Q: The target is listed as a Streptomyces alpha-amylase, possibly just one domain: MAVLTTAGAAAAAPAAGEGESAPGCVQYAATWRYTHVTNACDTAYRLTVEYTDGTAVPCRDAQPGATVTFPGYGPGGNGVLRVRLCQPPR

The starting design is an 80-residue minibinder: SVLMERNFERLAELVYEELRGAGLPVSRRDAEKAIITAMREEPERFVRVIGGRPTEADLRELARFVVRDYARRHGLPYPQ

Modelled complex:
């Protein structure tokens, strides 16, 4: 089974519609206190931040051009893994 | 922003003092970590309050939430 097949539990097509990375036009700047996410796309998205410890935070809507602030990664070596889609844009 | 950083620092002071006042051997860094951990459960409330113009009572309410969350996570009794 090759990585390119992403068969089964692959992140490419999860049953809940979550687990997809946000498009490249969604950018973020993270500190240990705050993660500022800017939706530079033309489409609204519902987003979350996933941290390197495997956790995520409640989803928030981000309109085109908006910057939405999420929690930071905290002290002690955690980090932001990625910004992830929660559900399709409305 | 400067306001958000100032409010975070005040919240950290309040959490630190409550945990120390309860006899827990925490550092200021531990209080800050406790805030981030609690913020993940209710991020919109924390960020909105810290990013605005919270009253002292608003910050003390957030501090109580953080202290309760800390006590729960560490298996400690929380008498308030």
């Amino acid at each position: 089974m090759a990585v390119l097949t992403t068969a089964g539990a692959a992140a490419a097509a999860p049953a809940a519609g979550e687990g997809e990375s946000a498009p490249g036009c969604v950018q973020y700047a993270a500190t240990w206190r705050y993660t500022h996410v800017t939706n530079a796309c033309d489409t609204a998205y519902r987003l979350t931040v996933e941290y390197t410890d495997g956790t995520a935070v409640p989803c928030r809507d981000a309109q085109p051009g908006a910057t939405v602030t999420f929690p930071g990664y905290g002290p002690g070596g955690n980090g932001v893994l990625r910004v992830r889609l929660c559900q399709p844009p409305r | 922003s400067v306001l958000m950083e100032r409010n975070f620092e005040r919240l950290a002071e309040l959490v630190y003092e409550e945990l120390r006042g309860a006899g827990l051997p925490v550092s200021r860094r531990d209080a800050e970590k406790a805030i981030i951990t609690a913020m993940r459960e209710e991020p919109e409330r924390f960020v909105r309050v810290i990013g605005g113009r919270p009253t002292e009572a608003d910050l003390r309410e957030l501090a109580r939430f953080v202290v309760r969350d800390y006590a729960r996570r560490h298996g400690l009794p929380y008498p308030q």

Where do they meet?

A: Binder helix 1 lies against target Trp32, Arg33 and Tyr34. Helix 2 reaches the target's loops around Asp53 and Pro75, and helix 3 meets its strand residues Arg60, Thr69 and Pro71. All structures and binding effects here are computed, not measured. Each round mutates the template, the best design so far.

Q: Binder Phe8 rests against target Trp32 and Arg33. What does F8Y do?

A: Predicted affinity is lower. No reliable pose emerges, but the added hydroxyl may be hard to accommodate there.

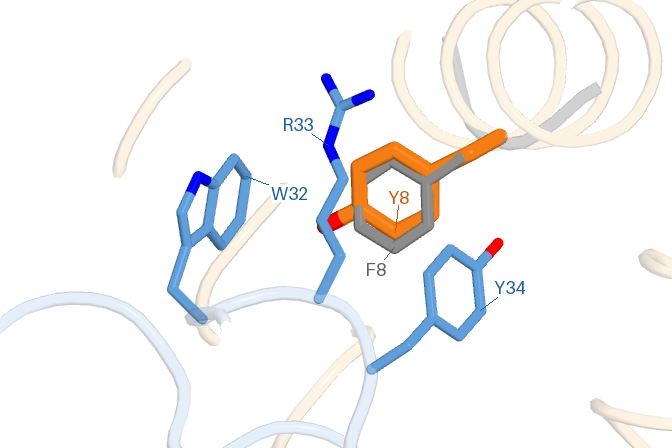
F8Y overlaid on the template's pose, with the old side chain gray, the new orange, and target Trp32, Arg33 and Tyr34 blue. Each close-up shows one of several predicted models, with close polar atoms joined by dashes; the text follows the consensus of the predictions, so the two can differ.

Q: What about F8V with E44A, where binder Glu44 forms a salt bridge with target Arg60?

A: The pair ranks lower, and its placement is uncertain. Losing either the ring or the charge could be responsible.

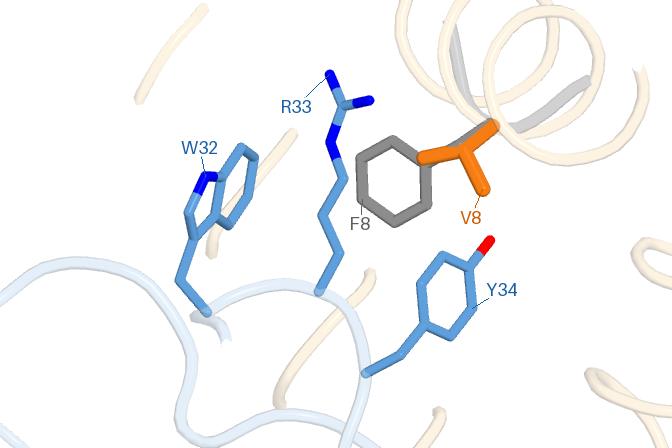
F8V overlaid on the template's pose, beside target Trp32, Arg33 and Tyr34.

Q: Binder Glu5 pairs with target Arg33 and touches Tyr34. How does E5L fare?

A: It is predicted to weaken binding. The new contacts are unresolved, though leucine cannot keep a salt bridge.

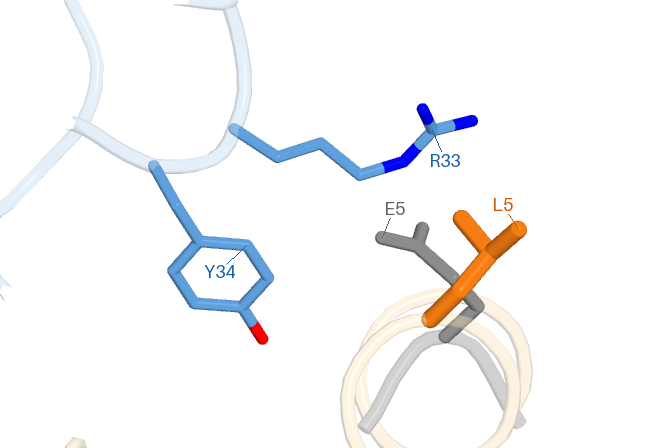
E5L beside target Arg33 and Tyr34.

Q: Binder Glu9 also pairs with target Arg33, while binder Pro43 meets target Pro58 and Pro71. And E9F with P43L?

A: Predicted affinity is lower, with no dependable pose. The cost could come from removing the acid, replacing the rigid proline, or both.

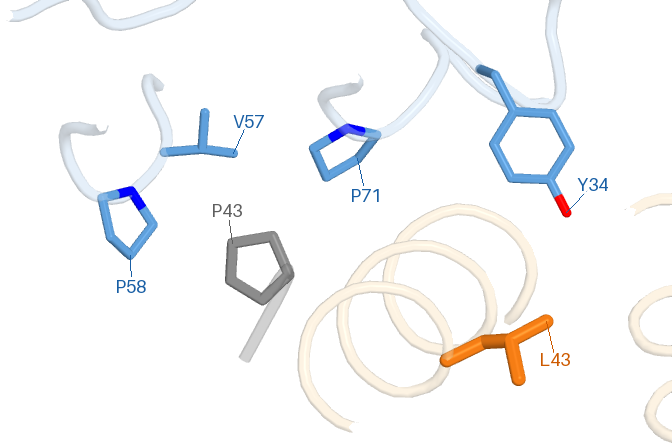
P43L overlaid on the template's pose, near target Tyr34, Val57, Pro58 and Pro71.

Q: Binder Met4 lies against target Tyr34 and makes a backbone hydrogen bond to it. What follows from M4R?

A: It ranks lower. Its geometry is uncertain, but another positive charge near target Arg33 may be unwelcome.

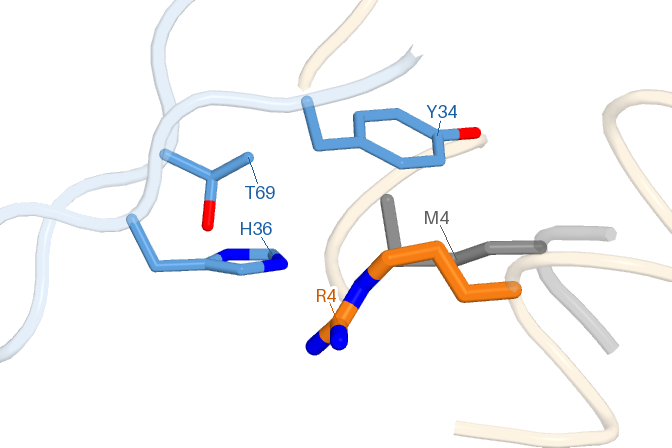
M4R beside target Tyr34, His36 and Thr69.

Q: E9D shortens a binder acid paired with target Arg33. Does that matter?

A: Predicted affinity is higher, and this becomes the template. Asp9 keeps the salt bridge, and binder Glu5 gains a backbone hydrogen bond to Arg33. The shorter acid may seat helix 1 better, although binder Arg28 now brings a like charge near Arg33.

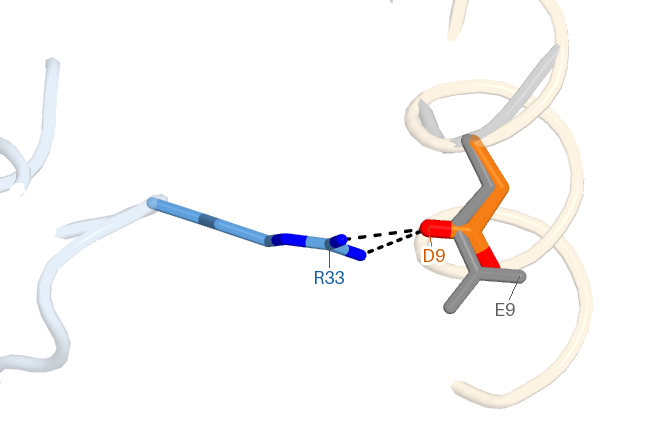
E9D beside target Arg33, with the old binder overlaid on the new pose.

Q: Binder Glu5 now has both those links to target Arg33, and binder Val47 touches target Thr69. What about E5P with V47T?

A: That ranks far lower, without a trustworthy pose. Proline removes the charge and may distort helix 1, but threonine's share cannot be separated.

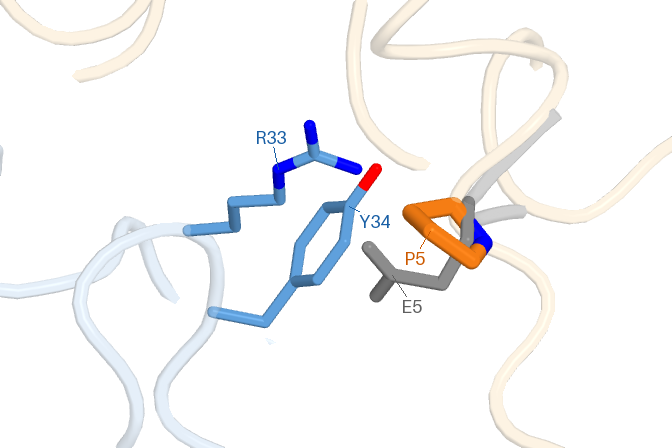
E5P overlaid on the template's pose, beside target Arg33 and Tyr34.

Q: In this template, binder Glu44 only grazes target Arg60. What does E44P do?

A: It is predicted to weaken binding. Pro44 makes no lasting target contact; it may disturb helix 3 or forfeit a longer-range attraction to Arg60.

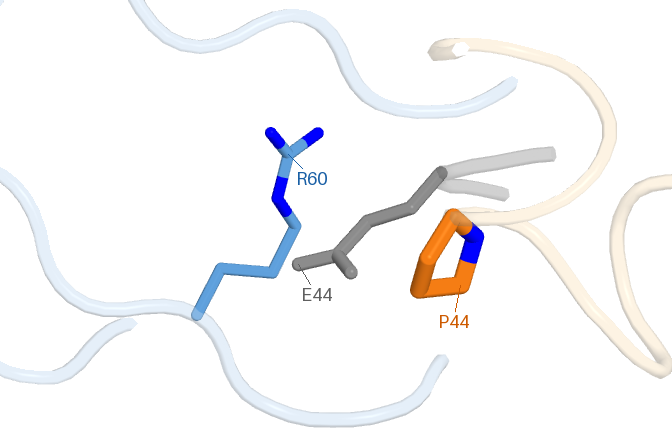
E44P near target Arg60.

Q: Binder Ile50, on helix 3, leans on target Tyr34. How does I50L compare?

A: It ranks higher and is carried forward. Leu50 touches the same tyrosine, so the contacts do not explain the gain. Leucine's greater preference for helices might.

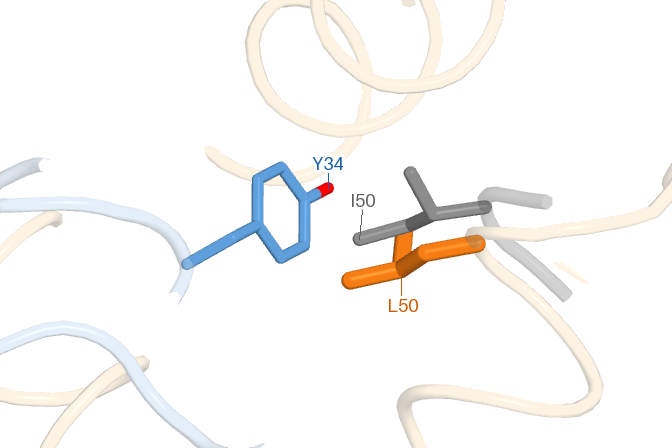
I50L beside target Tyr34.

Q: Binder Arg29 touches target Pro75, and binder Pro43 still meets target Pro58 and Pro71. What of R29F with P43S?

A: Predicted affinity is lower. Phe29 reaches target Trp32 as well as Pro75, but Ser43 keeps only Pro71. Binder Glu5 loses its backbone hydrogen bond and Glu44 its packing against target Arg60. These losses may outweigh a new salt bridge from binder Glu32 to target Arg33.

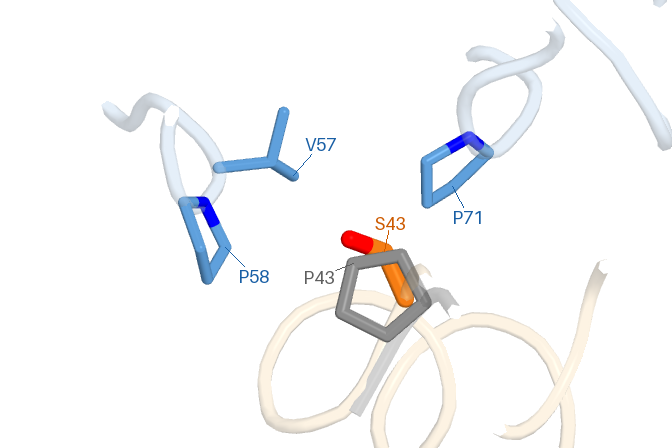
P43S beside target Val57, Pro58 and Pro71.

Q: Binder Phe8 now contacts target Trp32, Arg33 and Tyr34, while binder Glu44 pairs with target Arg60. How does F8H with E44A do?

A: This round ranks far lower. His8 touches Arg33 and hydrogen-bonds to Tyr34 but loses Trp32, and Ala44 scarcely reaches Arg60. Binder Met4 also loses target His36, and binder Arg40 its hydrogen bond to target Tyr73's backbone. Both mutations plausibly contribute.

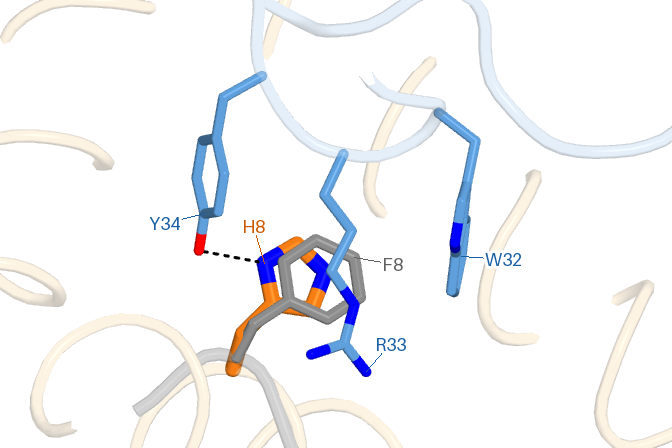
F8H beside target Trp32, Arg33 and Tyr34.

Q: And F8Y alone on this template, where Phe8 has those same three neighbors?

A: Predicted affinity is again lower. Tyr8 keeps all three, so the contacts offer no clear explanation. Partly burying its hydroxyl may cost favorable interactions with water.

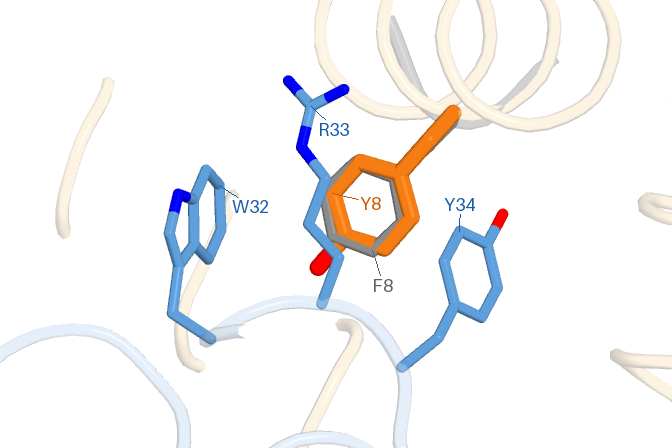
F8Y among target Trp32, Arg33 and Tyr34.

Q: Binder Lys33 lies against target Pro75. What if K33E accompanies E44A, which removes the partner of target Arg60?

A: Together they are predicted to weaken binding greatly. No pose is reliable, and E44A never appears alone, so the charge reversal's share is unknown.

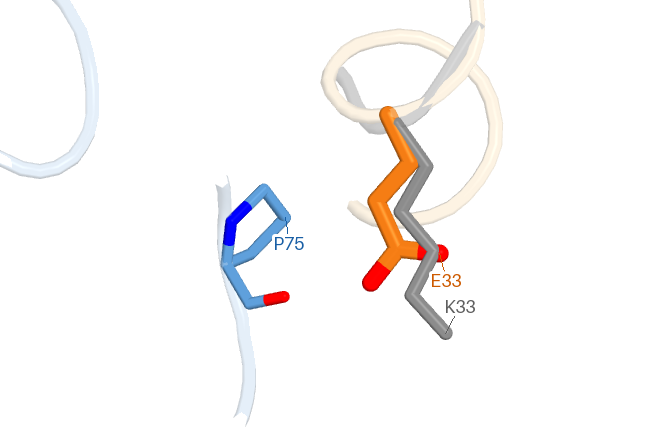
K33E overlaid on the template's pose, near target Pro75.

Q: F8E with D9G changes the binder's ring beside target Trp32 and its acid paired with target Arg33. What happens?

A: Predicted affinity is far lower. The arrangement is unresolved, but the pair removes an aromatic surface and Asp9's salt bridge, and glycine may loosen the helix.

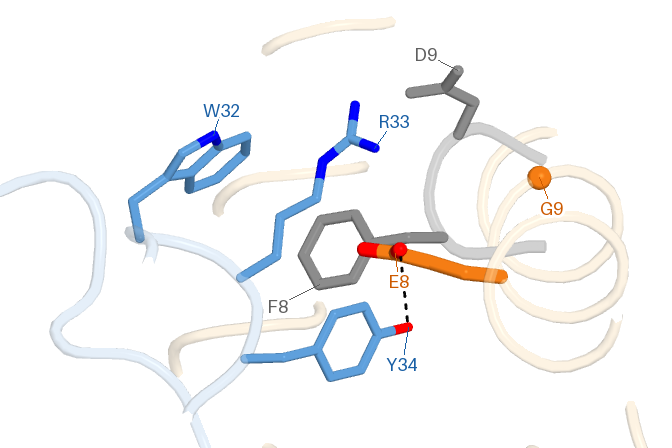
F8E and D9G beside target Trp32, Arg33 and Tyr34.

Q: Binder Ile36, on helix 2, sits against target Arg33 and Gly74. What about I36V?

A: It ranks lower. Val36 keeps Gly74 but trades Arg33 for target Trp32, and binder Glu5 loses its backbone hydrogen bond. Isoleucine's extra carbon probably fills this space better.

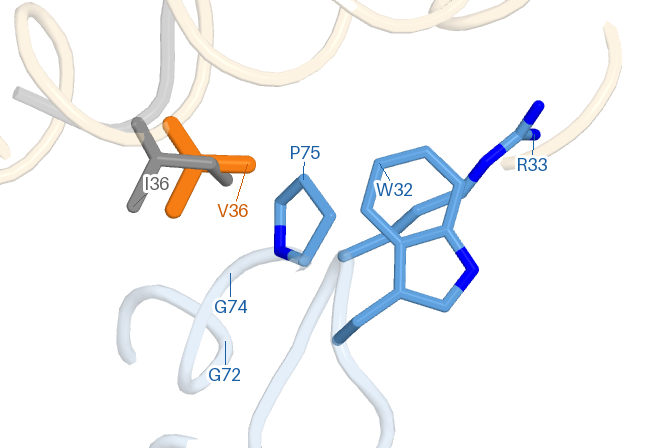
I36V among target Trp32, Arg33, Gly72, Gly74 and Pro75.

Q: Further along, binder Met39 touches target Pro71. What does M39F do?

A: It is predicted to strengthen binding and joins the template. Phe39 keeps Pro71 and adds target Tyr34 and Phe70, suggesting that a broad, rigid ring suits this aromatic patch.

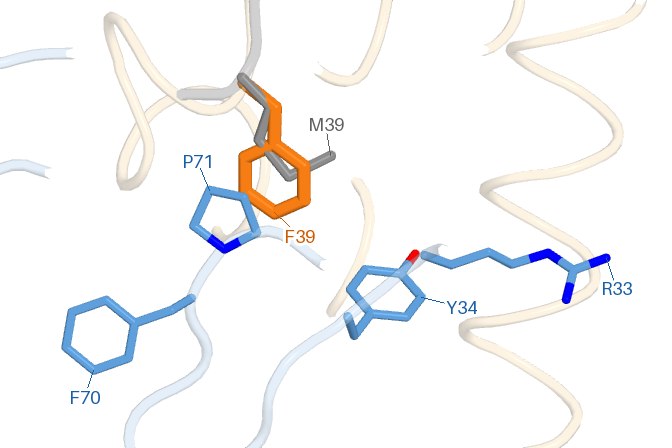
M39F among target Arg33, Tyr34, Phe70 and Pro71.

Q: Binder Arg29 and Glu32 touch target Pro75 and Trp32, respectively. How about reversing both charges with R29E and E32K?

A: Predicted affinity is essentially unchanged, so the template stays. Neither new residue holds a steady target contact, and binder Glu5 and Glu44 lose their salt bridges. The contacts do not explain why this costs so little.

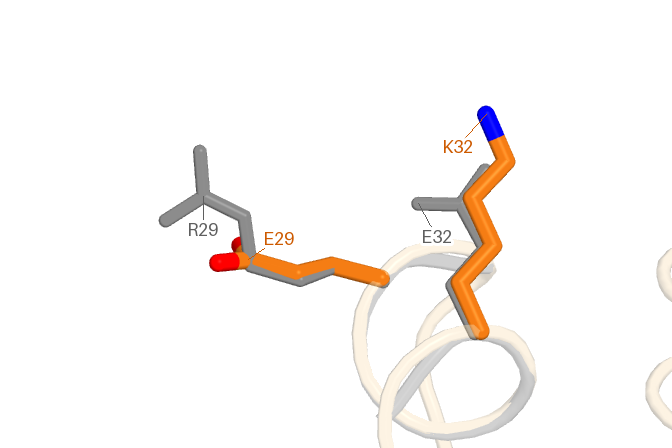
R29E and E32K, with the old binder overlaid on the new pose and no target residue close enough to draw.

Q: Binder Glu41 just brushes target Pro58, and binder Val47 rests on target Thr69. What comes of E41A with V47E?

A: The pair ranks higher and becomes the template. Ala41 remains peripheral, while Glu47 still touches Thr69, hydrogen-bonds to its backbone and forms a salt bridge with target Arg60. Binder Glu5 loses its salt bridge, and binder Pro43 its contact with target Pro71. Glu47's polar links may explain the gain, but neither mutation is tested alone.

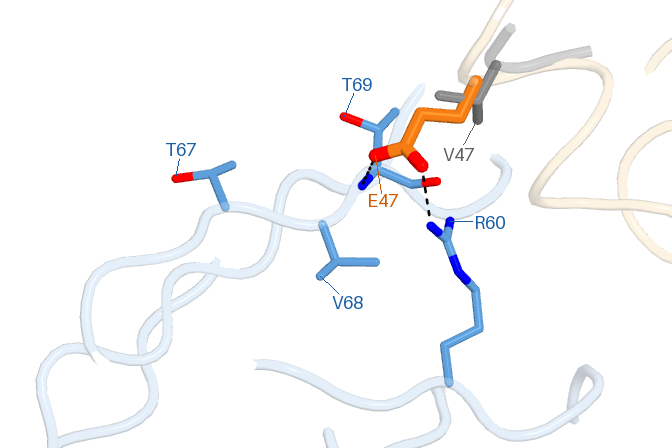
V47E beside target Arg60, Thr67, Val68 and Thr69.

Q: Which design ranks highest overall?

A: The one carrying E9D, M39F, E41A, V47E and I50L, which has a confidently modelled interface and far higher predicted affinity than the start: SVLMERNFDRLAELVYEELRGAGLPVSRRDAEKAIITAFRAEPERFERVLGGRPTEADLRELARFVVRDYARRHGLPYPQ

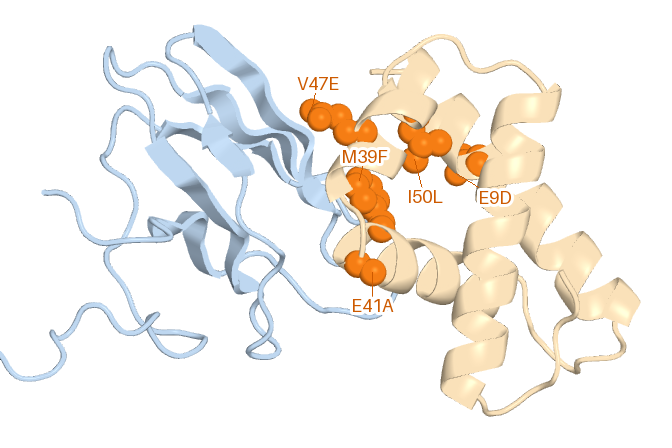
The final complex, with the target pale blue, the binder pale orange and side chains that differ from the start as orange spheres.

Q: So what does this target want from a binder?

A: Around target Trp32, Arg33, Tyr34 and Pro71, the predictions favor nonpolar packing from binder Met4, Phe8, Ile36, Phe39 and Leu50. They also favor acids facing the target's arginines: Asp9 and Glu5 by Arg33, and Glu44 and probably Glu47 by Arg60. Binder Arg40 pairs with target Asp53 and hydrogen-bonds to Thr55, though no mutation tests it.

They disfavor tyrosine at binder position 8, arginine at 4, leucine at 5, valine at 36 and proline at 44. Other replacements for Phe8 also rank lower, though only tested in pairs, whereas positions 29 and 32 tolerate a joint charge swap.